Scientist: The target is a MoaD/ThiS family protein from a Desulfurococcaceae archaeon, with this sequence: MVKVRVTYIGSLADVLGLHTEVIEISSDNAVITVGELIKFLCLTRPSFKTFMGSVPLLHVFIDDKEASASDTLKEGDKVTLMPPLYEGG

The starting minibinder is: HNNFFGKALSKKDKRAIRSAIVKILQRFEDEFDGISNKEYKQLIKLLKKAEKKLKKAAKKSSPKKAKKRIKKVADKEYKKIKKEFKKLIKKNKQ

Computed backbone of the complex, before any changes:
């Protein structure tokens, strides 16, 4: 079981109605990845799932370093979810 | 066919801009306890203005210099946003 603080940037916070929360995740494996966190949010927060369908990708940060889906989370990590910055042509 | 936007932002430049924005946000989260959802929305509006300036800074620079210029502009924007944000939270507490 791992507790992480998740912060939602911009329109993602509007959609969810909050800008930050502590997420507790458990897995049969000892290791929890960014991908598993995203899947958990999609399964447990319908607005998050809908939002993910509306954007081409979501940028994830562990502390201030951009992470991939395979990167692992540890207890107390700060995870920031950032929709794409560039919206123009 | 001309590119109306001039120099396109590289993936590396876009990553540096994203990292700069996240770092600014995290500094505010560390410095200000209990940022409300309303205050957070105001902070995000200020961060969107900073993003525009970071994009402009990256487009003016050679690829080698873009990362340094993004960092310099981000530091200036952080100080500016901090001043504005302090005024906003002071008003909310009166």
């Amino acid at each position: 079981m791992v507790k992480v603080r998740v912060t939602y940037i911009g329109s993602l916070a509007d959609v969810l109605g909050l800008h930050t929360e502590v997420i507790e995740i458990s897995s049969d494996n000892a290791v929890i990845t960014v991908g598993e966190l995203i899947k958990f949010l999609c399964l447990t927060r319908p607005s998050f799932k809908t939002f993910m369908g509306s954007v081409p990708l979501l940028h994830v940060f562990i502390d201030d370093k951009e992470a991939s889906a395979s990167d692992t989370l540890k207890e107390g990590d700060k995870v920031t979810l950032m929709p794409p910055l560039y919206e123009g042509g | 066919h001309n590119n109306f936007f001039g120099k396109a932002l590289s993936k590396k430049d876009k990553r540096a801009i994203r990292s700069a924005i996240v770092k600014i946000l995290q500094r505010f989260e560390d410095e200000f306890d209990g940022i409300s959802n309303k205050e957070y929305k105001q902070l995000i509006k200020l961060l969107k203005k900073a993003e525009k300036k970071l994009k402009k800074a990256a487009k003016k620079s050679s690829p080698k210099k873009a990362k340094k210029r993004i960092k310099k502009v981000a530091d200036k924007e952080y100080k500016k946003i901090k001043k504005e944000f302090k005024k906003l939270i002071k008003k909310n507490k009166q």

Colleague: All the structures and binding effects we discuss are predicted by computation, not measured.

Scientist: What does R15→S + D30→T do to the binder?

Colleague: Predicted binding is about unchanged, so the parent sequence stays. Position 15 only grazes the target's E66 with either side chain. At position 30, a salt bridge to the target's K78 becomes a hydrogen bond, which may be an adequate substitute.

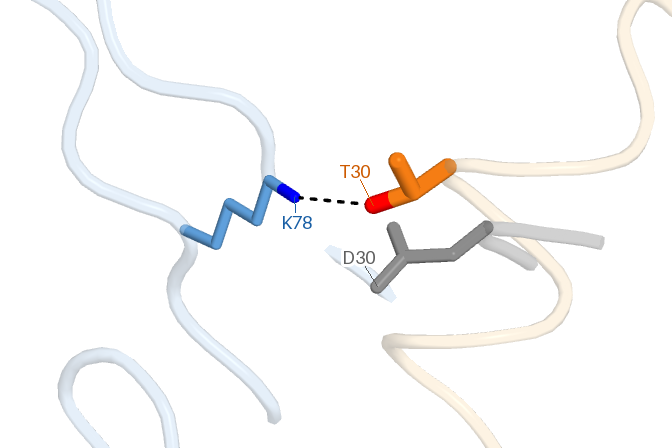
D30→T beside the target's K78, with the old side chain gray, the new one orange and target residues blue. Only one of the repeated predictions is pictured each time, with dashes for its possible hydrogen bonds; some don't hold up in repeat predictions, and the text doesn't count them.

Scientist: And E51→Y + K53→V, in the second helix?

Colleague: That step is predicted to improve binding, and both mutations enter the parent sequence. E51 lay against the target's L85, whereas the tyrosine rests on its Y86. An aromatic ring plausibly suits this hydrophobic loop better than a carboxylate does. Position 53 makes no lasting contact before or after, though we can't exclude a contribution from it.

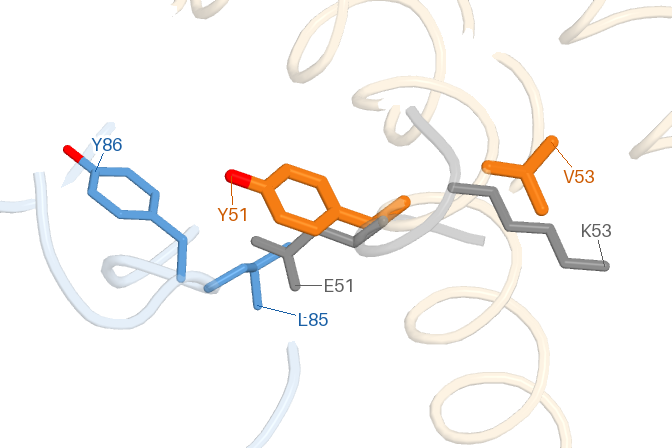
E51→Y + K53→V, with the target's L85 and Y86.

Scientist: How does Q26→E + Y40→W fare on that background?

Colleague: It comes out behind in the prediction and is dropped. Q26 donated a hydrogen bond to the backbone of the target's D63; glutamate loses that bond and brings a negative charge close to the aspartate. Tryptophan keeps Y40's hydrogen bond to the target's Y8 backbone but loses contact with A13. Either charge repulsion or a poorer ring fit could be responsible.

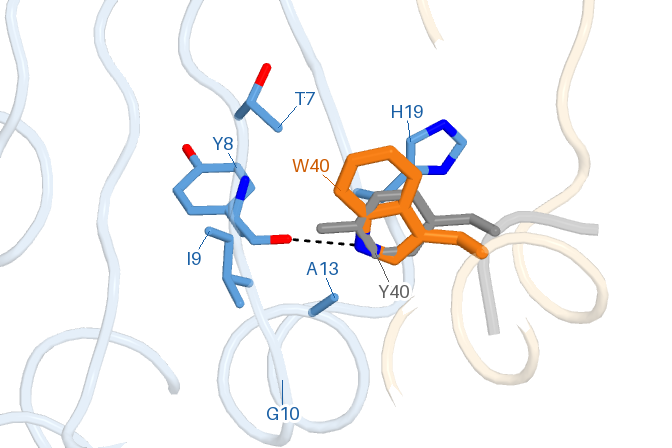
Y40→W among the target's T7, Y8, A13 and H19.

Scientist: What about R18→K + N37→F?

Colleague: The prediction hardly moves, and neither is kept. Lysine still lies against the target's H59, F61 and M82, but lacks arginine's hydrogen bond to H59 and salt bridge to E66. Phenylalanine replaces N37's hydrogen bonds to the target's G17 and H19 with packing against A13, G17, L18 and H19. Both swaps may be tolerated, or one may offset the other.

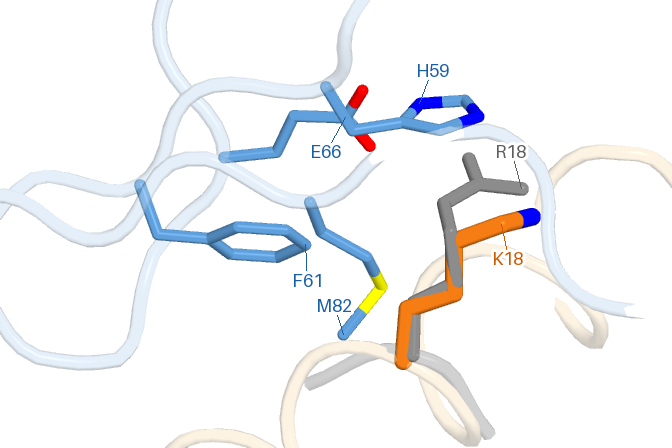
R18→K with the target's H59, F61, E66 and M82.

Scientist: Does R15→T + Y51→F make a difference?

Colleague: No real change in binding is expected, so the parent sequence stands. T15 forms a hydrogen bond to the target's E66, and the ring at position 51 moves from the target's Y86 to L85. That suggests the tyrosine hydroxyl is dispensable.

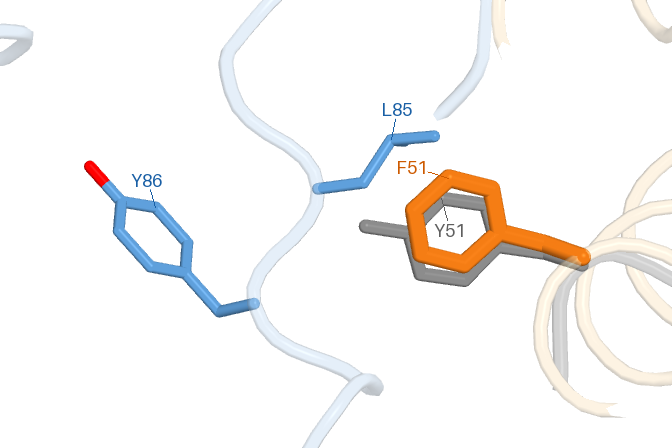
Y51→F beside the target's L85 and Y86.

Scientist: Next, V22→T + Y40→M?

Colleague: This is expected to hurt badly and is discarded. V22 sat against the target's F61 and T80, while Y40 touched T7, A13 and H19 and bonded to the Y8 backbone. The variant has no reliably modelled placement, so I can't describe new contacts. Adding a hydroxyl at a hydrophobic contact and removing a large ring are both plausible costs.

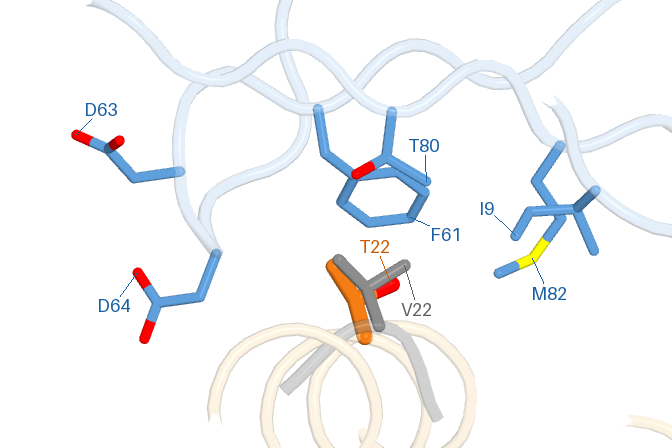
V22→T near the target's F61, T80 and M82.

Scientist: What happens with I35→L + Y40→D?

Colleague: It falls far behind in the prediction, so we keep the parent sequence. In the binder's loop, position 35 loses its backbone hydrogen bond to the target's H19. Aspartate at 40 touches only H19, giving up T7, A13 and the Y8 backbone bond. A short, charged side chain probably can't cover that surface, though the loop mutation may share the blame.

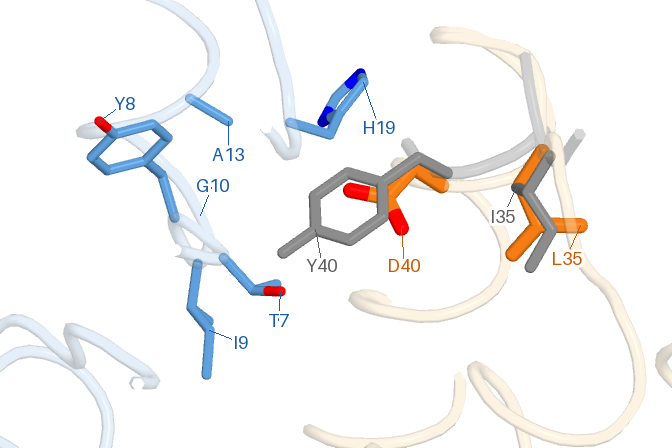
Y40→D + I35→L, with the target's T7, Y8, A13 and H19.

Scientist: And S19→P + E29→V, both in the first helix?

Colleague: They are predicted to impair binding and aren't retained. Proline presses on the target's F61, which serine only brushed, and valine loses E29's hydrogen bond to the target's T7. The binder shifts, making some new contacts but breaking R18's salt bridge to the target's E66 and Q26's bond to the D63 backbone. Proline may be distorting the helix.

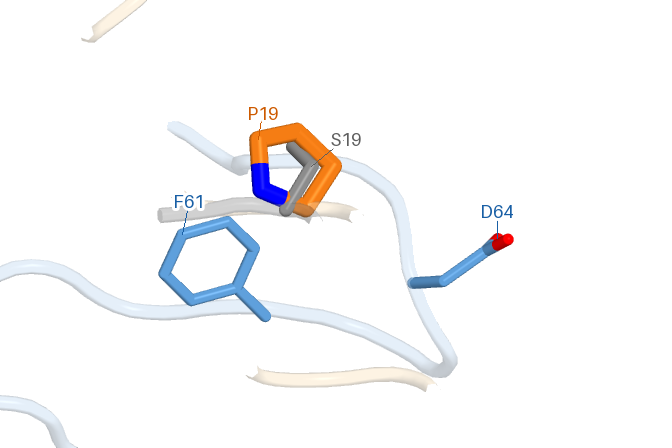
S19→P beside the target's F61 and D64.

Scientist: Where does K23→R + Q26→N land?

Colleague: It comes out ahead in the prediction and becomes the parent sequence. K23 scarcely reached the target's D64, but arginine lies against it and forms a salt bridge. The shorter N26 preserves the hydrogen bond to the target's D63 backbone, and the binder's S19 gains one to the D64 backbone. A positive charge and hydrogen-bond donors appear to suit this acidic loop.

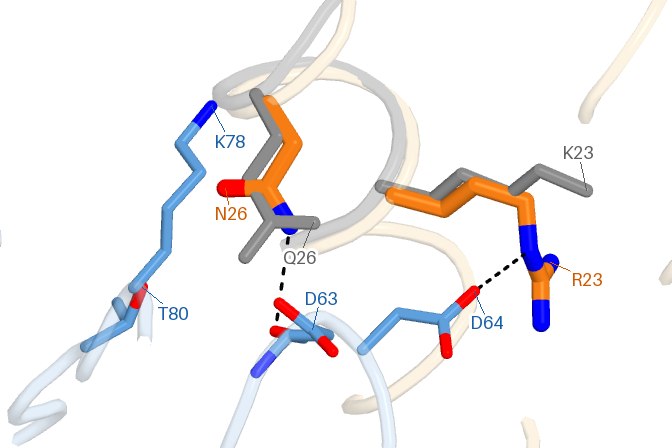
Q26→N + K23→R, with the target's D63, D64, K78 and T80.

Scientist: What comes of R18→E + Y40→R?

Colleague: The step is predicted to impair binding severely and is set aside. No dependable binding arrangement emerges, so explanations are tentative. Glutamate would put a negative charge where R18 paired with the target's E66, and arginine would replace the ring fitted against the target's T7, Y8, A13 and H19.

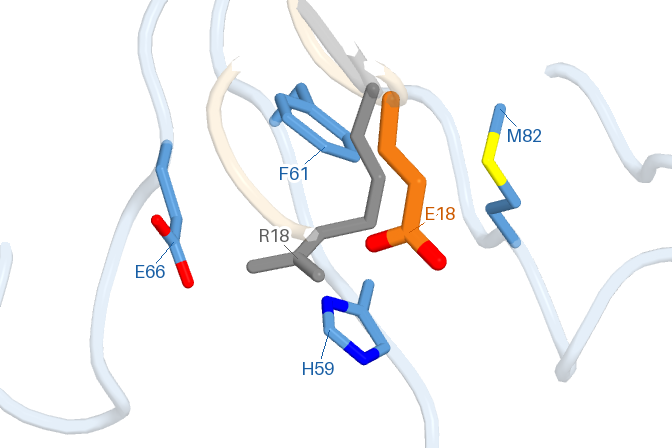
R18→E with the target's H59, F61, E66 and M82.

Scientist: How about R18→N + L25→Q?

Colleague: That is expected to hurt a great deal, and the parent sequence stays. N18 still touches the target's F61 and M82 but loses H59 and E66. Q25 contacts the target's T7 and I9, placing a polar amide where leucine met I9. Lost reach and a poorer hydrophobic match could both matter.

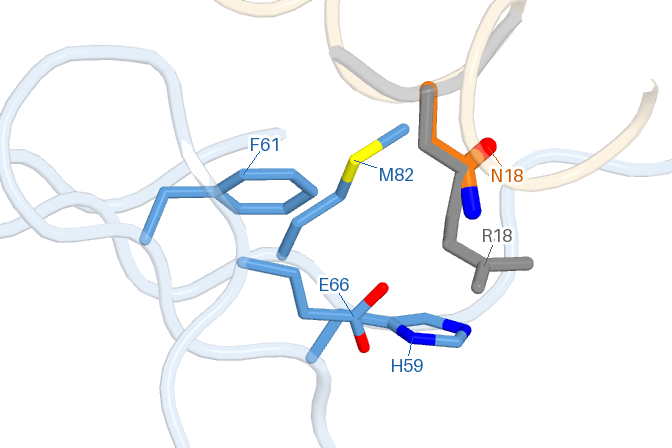
R18→N near the target's H59, F61, E66 and M82.

Scientist: And R23→L + L25→F?

Colleague: This pair comes out far behind in the prediction and isn't kept. L23 remains against the target's D64 but can't form the salt bridge, and the binder's S19 loses its bond to that residue's backbone. F25 touches the target's T7 as well as I9. The ring may be too bulky, or the missing charge may account for the loss.

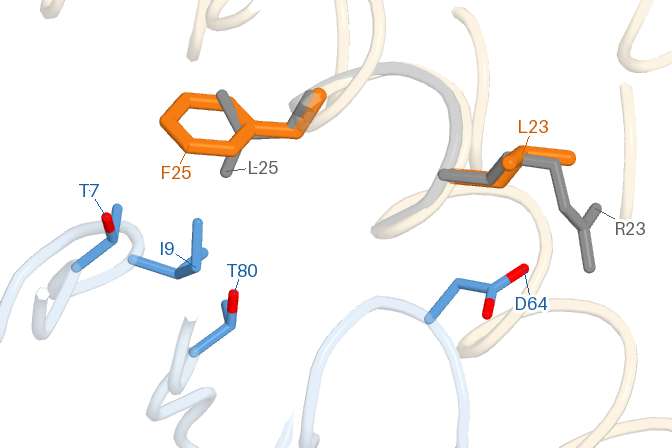
L25→F + R23→L, with the target's T7, I9, D64 and T80.

Scientist: What is the effect of Y40→N + K76→Q?

Colleague: It is expected to hurt, so both are dropped. Of tyrosine's partners on the target, asparagine retains only H19, losing T7, Y8 and A13. Position 76, in the third helix, has no persistent target contact either way, which makes the missing tyrosine the likelier cause.

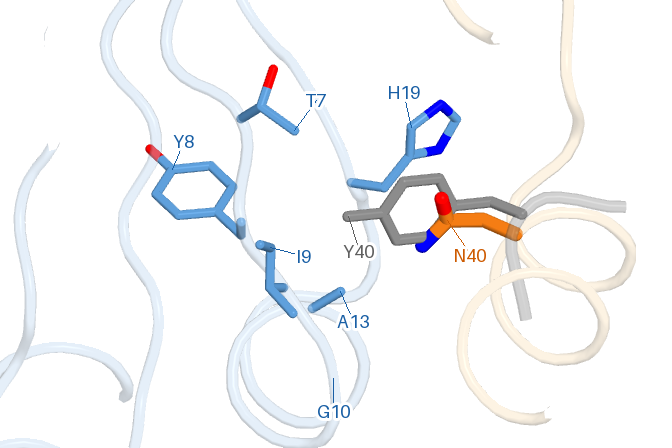
Y40→N among the target's T7, Y8, A13 and H19.

Scientist: What do F32→M + K41→R do?

Colleague: They are expected to help, and both join the parent sequence. F32 had no stable contact, while M32's backbone hydrogen-bonds to the target's H19. R41 keeps lysine's salt bridge to the target's D14. Nearby, the binder's D33 gains a salt bridge to the target's R5, while E29 lets go of the target's T7 and D30 of its K78. With this mix of gains and losses, the contacts don't clearly explain the improvement.

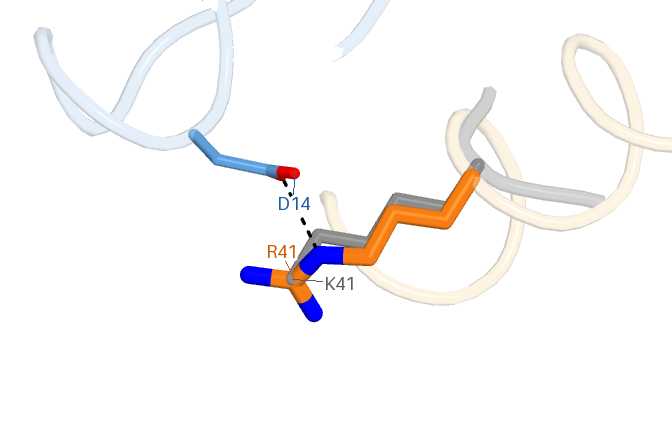
K41→R beside the target's D14.

Scientist: Then D30→P + K60→Q?

Colleague: It comes out about level in the prediction and isn't carried forward. Neither position holds a steady target contact now, before or after mutation. The proline seems tolerated, perhaps because it lies toward the end of the first helix.

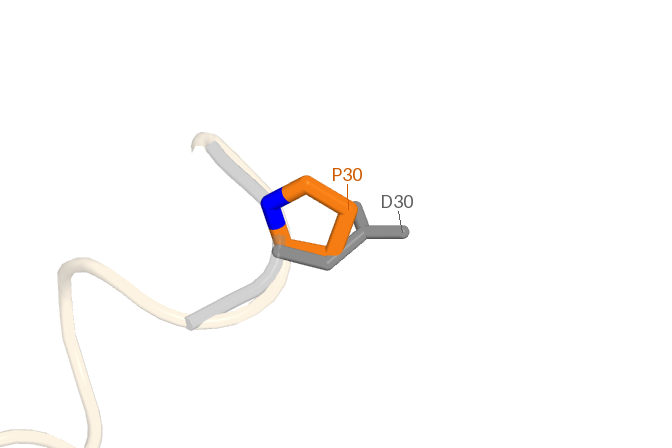
D30→P, with no target residue near enough to be drawn.

Scientist: How does V22→S + R23→N turn out?

Colleague: It is predicted to impair binding sharply, leaving the parent sequence in place. Serine keeps contact with the target's F61 and bonds to the D63 backbone, but loses T80. N23 trades the salt bridge with the target's D64 for a hydrogen bond. The new bonds apparently don't make up for less hydrophobic packing and the lost charge pair.

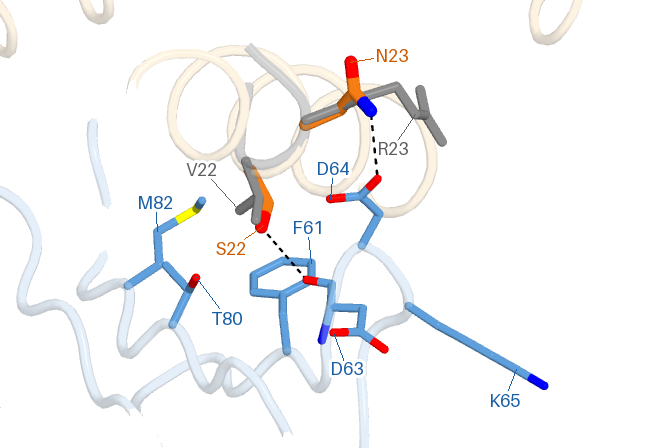
V22→S + R23→N, with the target's F61, D63, D64 and T80.

Scientist: And R18→T + I35→Y?

Colleague: This step is expected to hurt greatly and is discarded. Threonine keeps the target's F61 and M82 but no longer reaches H59 or E66. Position 35 just skims the target's H19 with either side chain, so shortening residue 18 is the more probable cause.

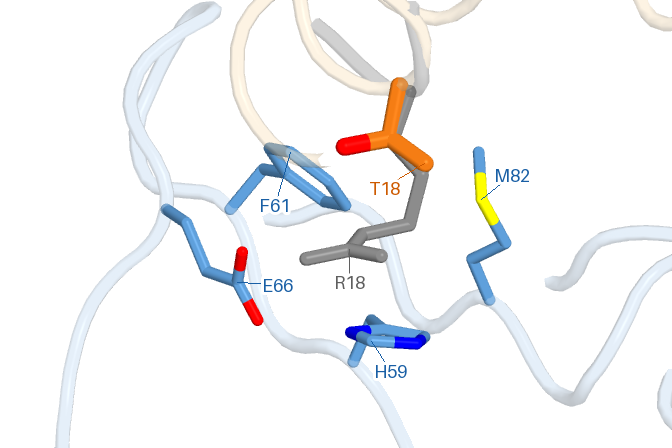
R18→T with the target's H59, F61, E66 and M82.

Scientist: Which design is best overall?

Colleague: The one carrying E51→Y + K53→V + K23→R + Q26→N + F32→M + K41→R. It comes out far ahead of the start in the prediction, with a confidently modelled interface. Its sequence is: HNNFFGKALSKKDKRAIRSAIVRILNRFEDEMDGISNKEYRQLIKLLKKAYKVLKKAAKKSSPKKAKKRIKKVADKEYKKIKKEFKKLIKKNKQ

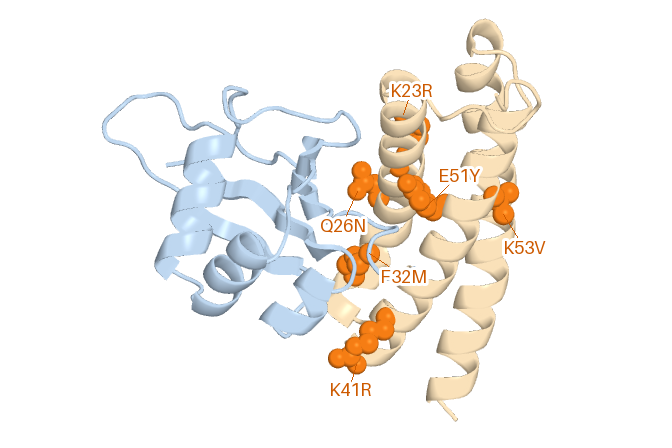
The final complex, with the target pale blue, the binder pale orange and side chains that differ from the start as orange spheres.

Scientist: So what does this target want from a binder?

Colleague: Mutations came in pairs, so individual preferences are inferences. In the binder's first helix, the predictions favor a long, positive side chain at 18, spanning the target's H59, F61 and M82; arginine also pairs with E66. They favor aliphatic I21, V22 and L25 against the target's M82, F61, T80 and I9. The target's acidic D63 and D64 loop is matched by the binder's R23 and the hydrogen-bond donors S19 and N26.

In the second helix, they favor tyrosine at 40, covering the target's A13 and H19 and bonding to the Y8 backbone, and an aromatic ring at 51 against the target's L85 and Y86. The best design also has hydrogen bonds from M32 and N37 to the target's H19, and salt bridges from E29, D33 and R41 to the target's K78, R5 and D14, respectively.

As for what to avoid, every step that replaces Y40 comes out behind in the prediction. The predictions also disfavor short or acidic residues at 18, proline at 19, polar residues at 22, glutamine or phenylalanine at 25, losing the positive charge at 23, and a negative charge at 26 beside the target's D63.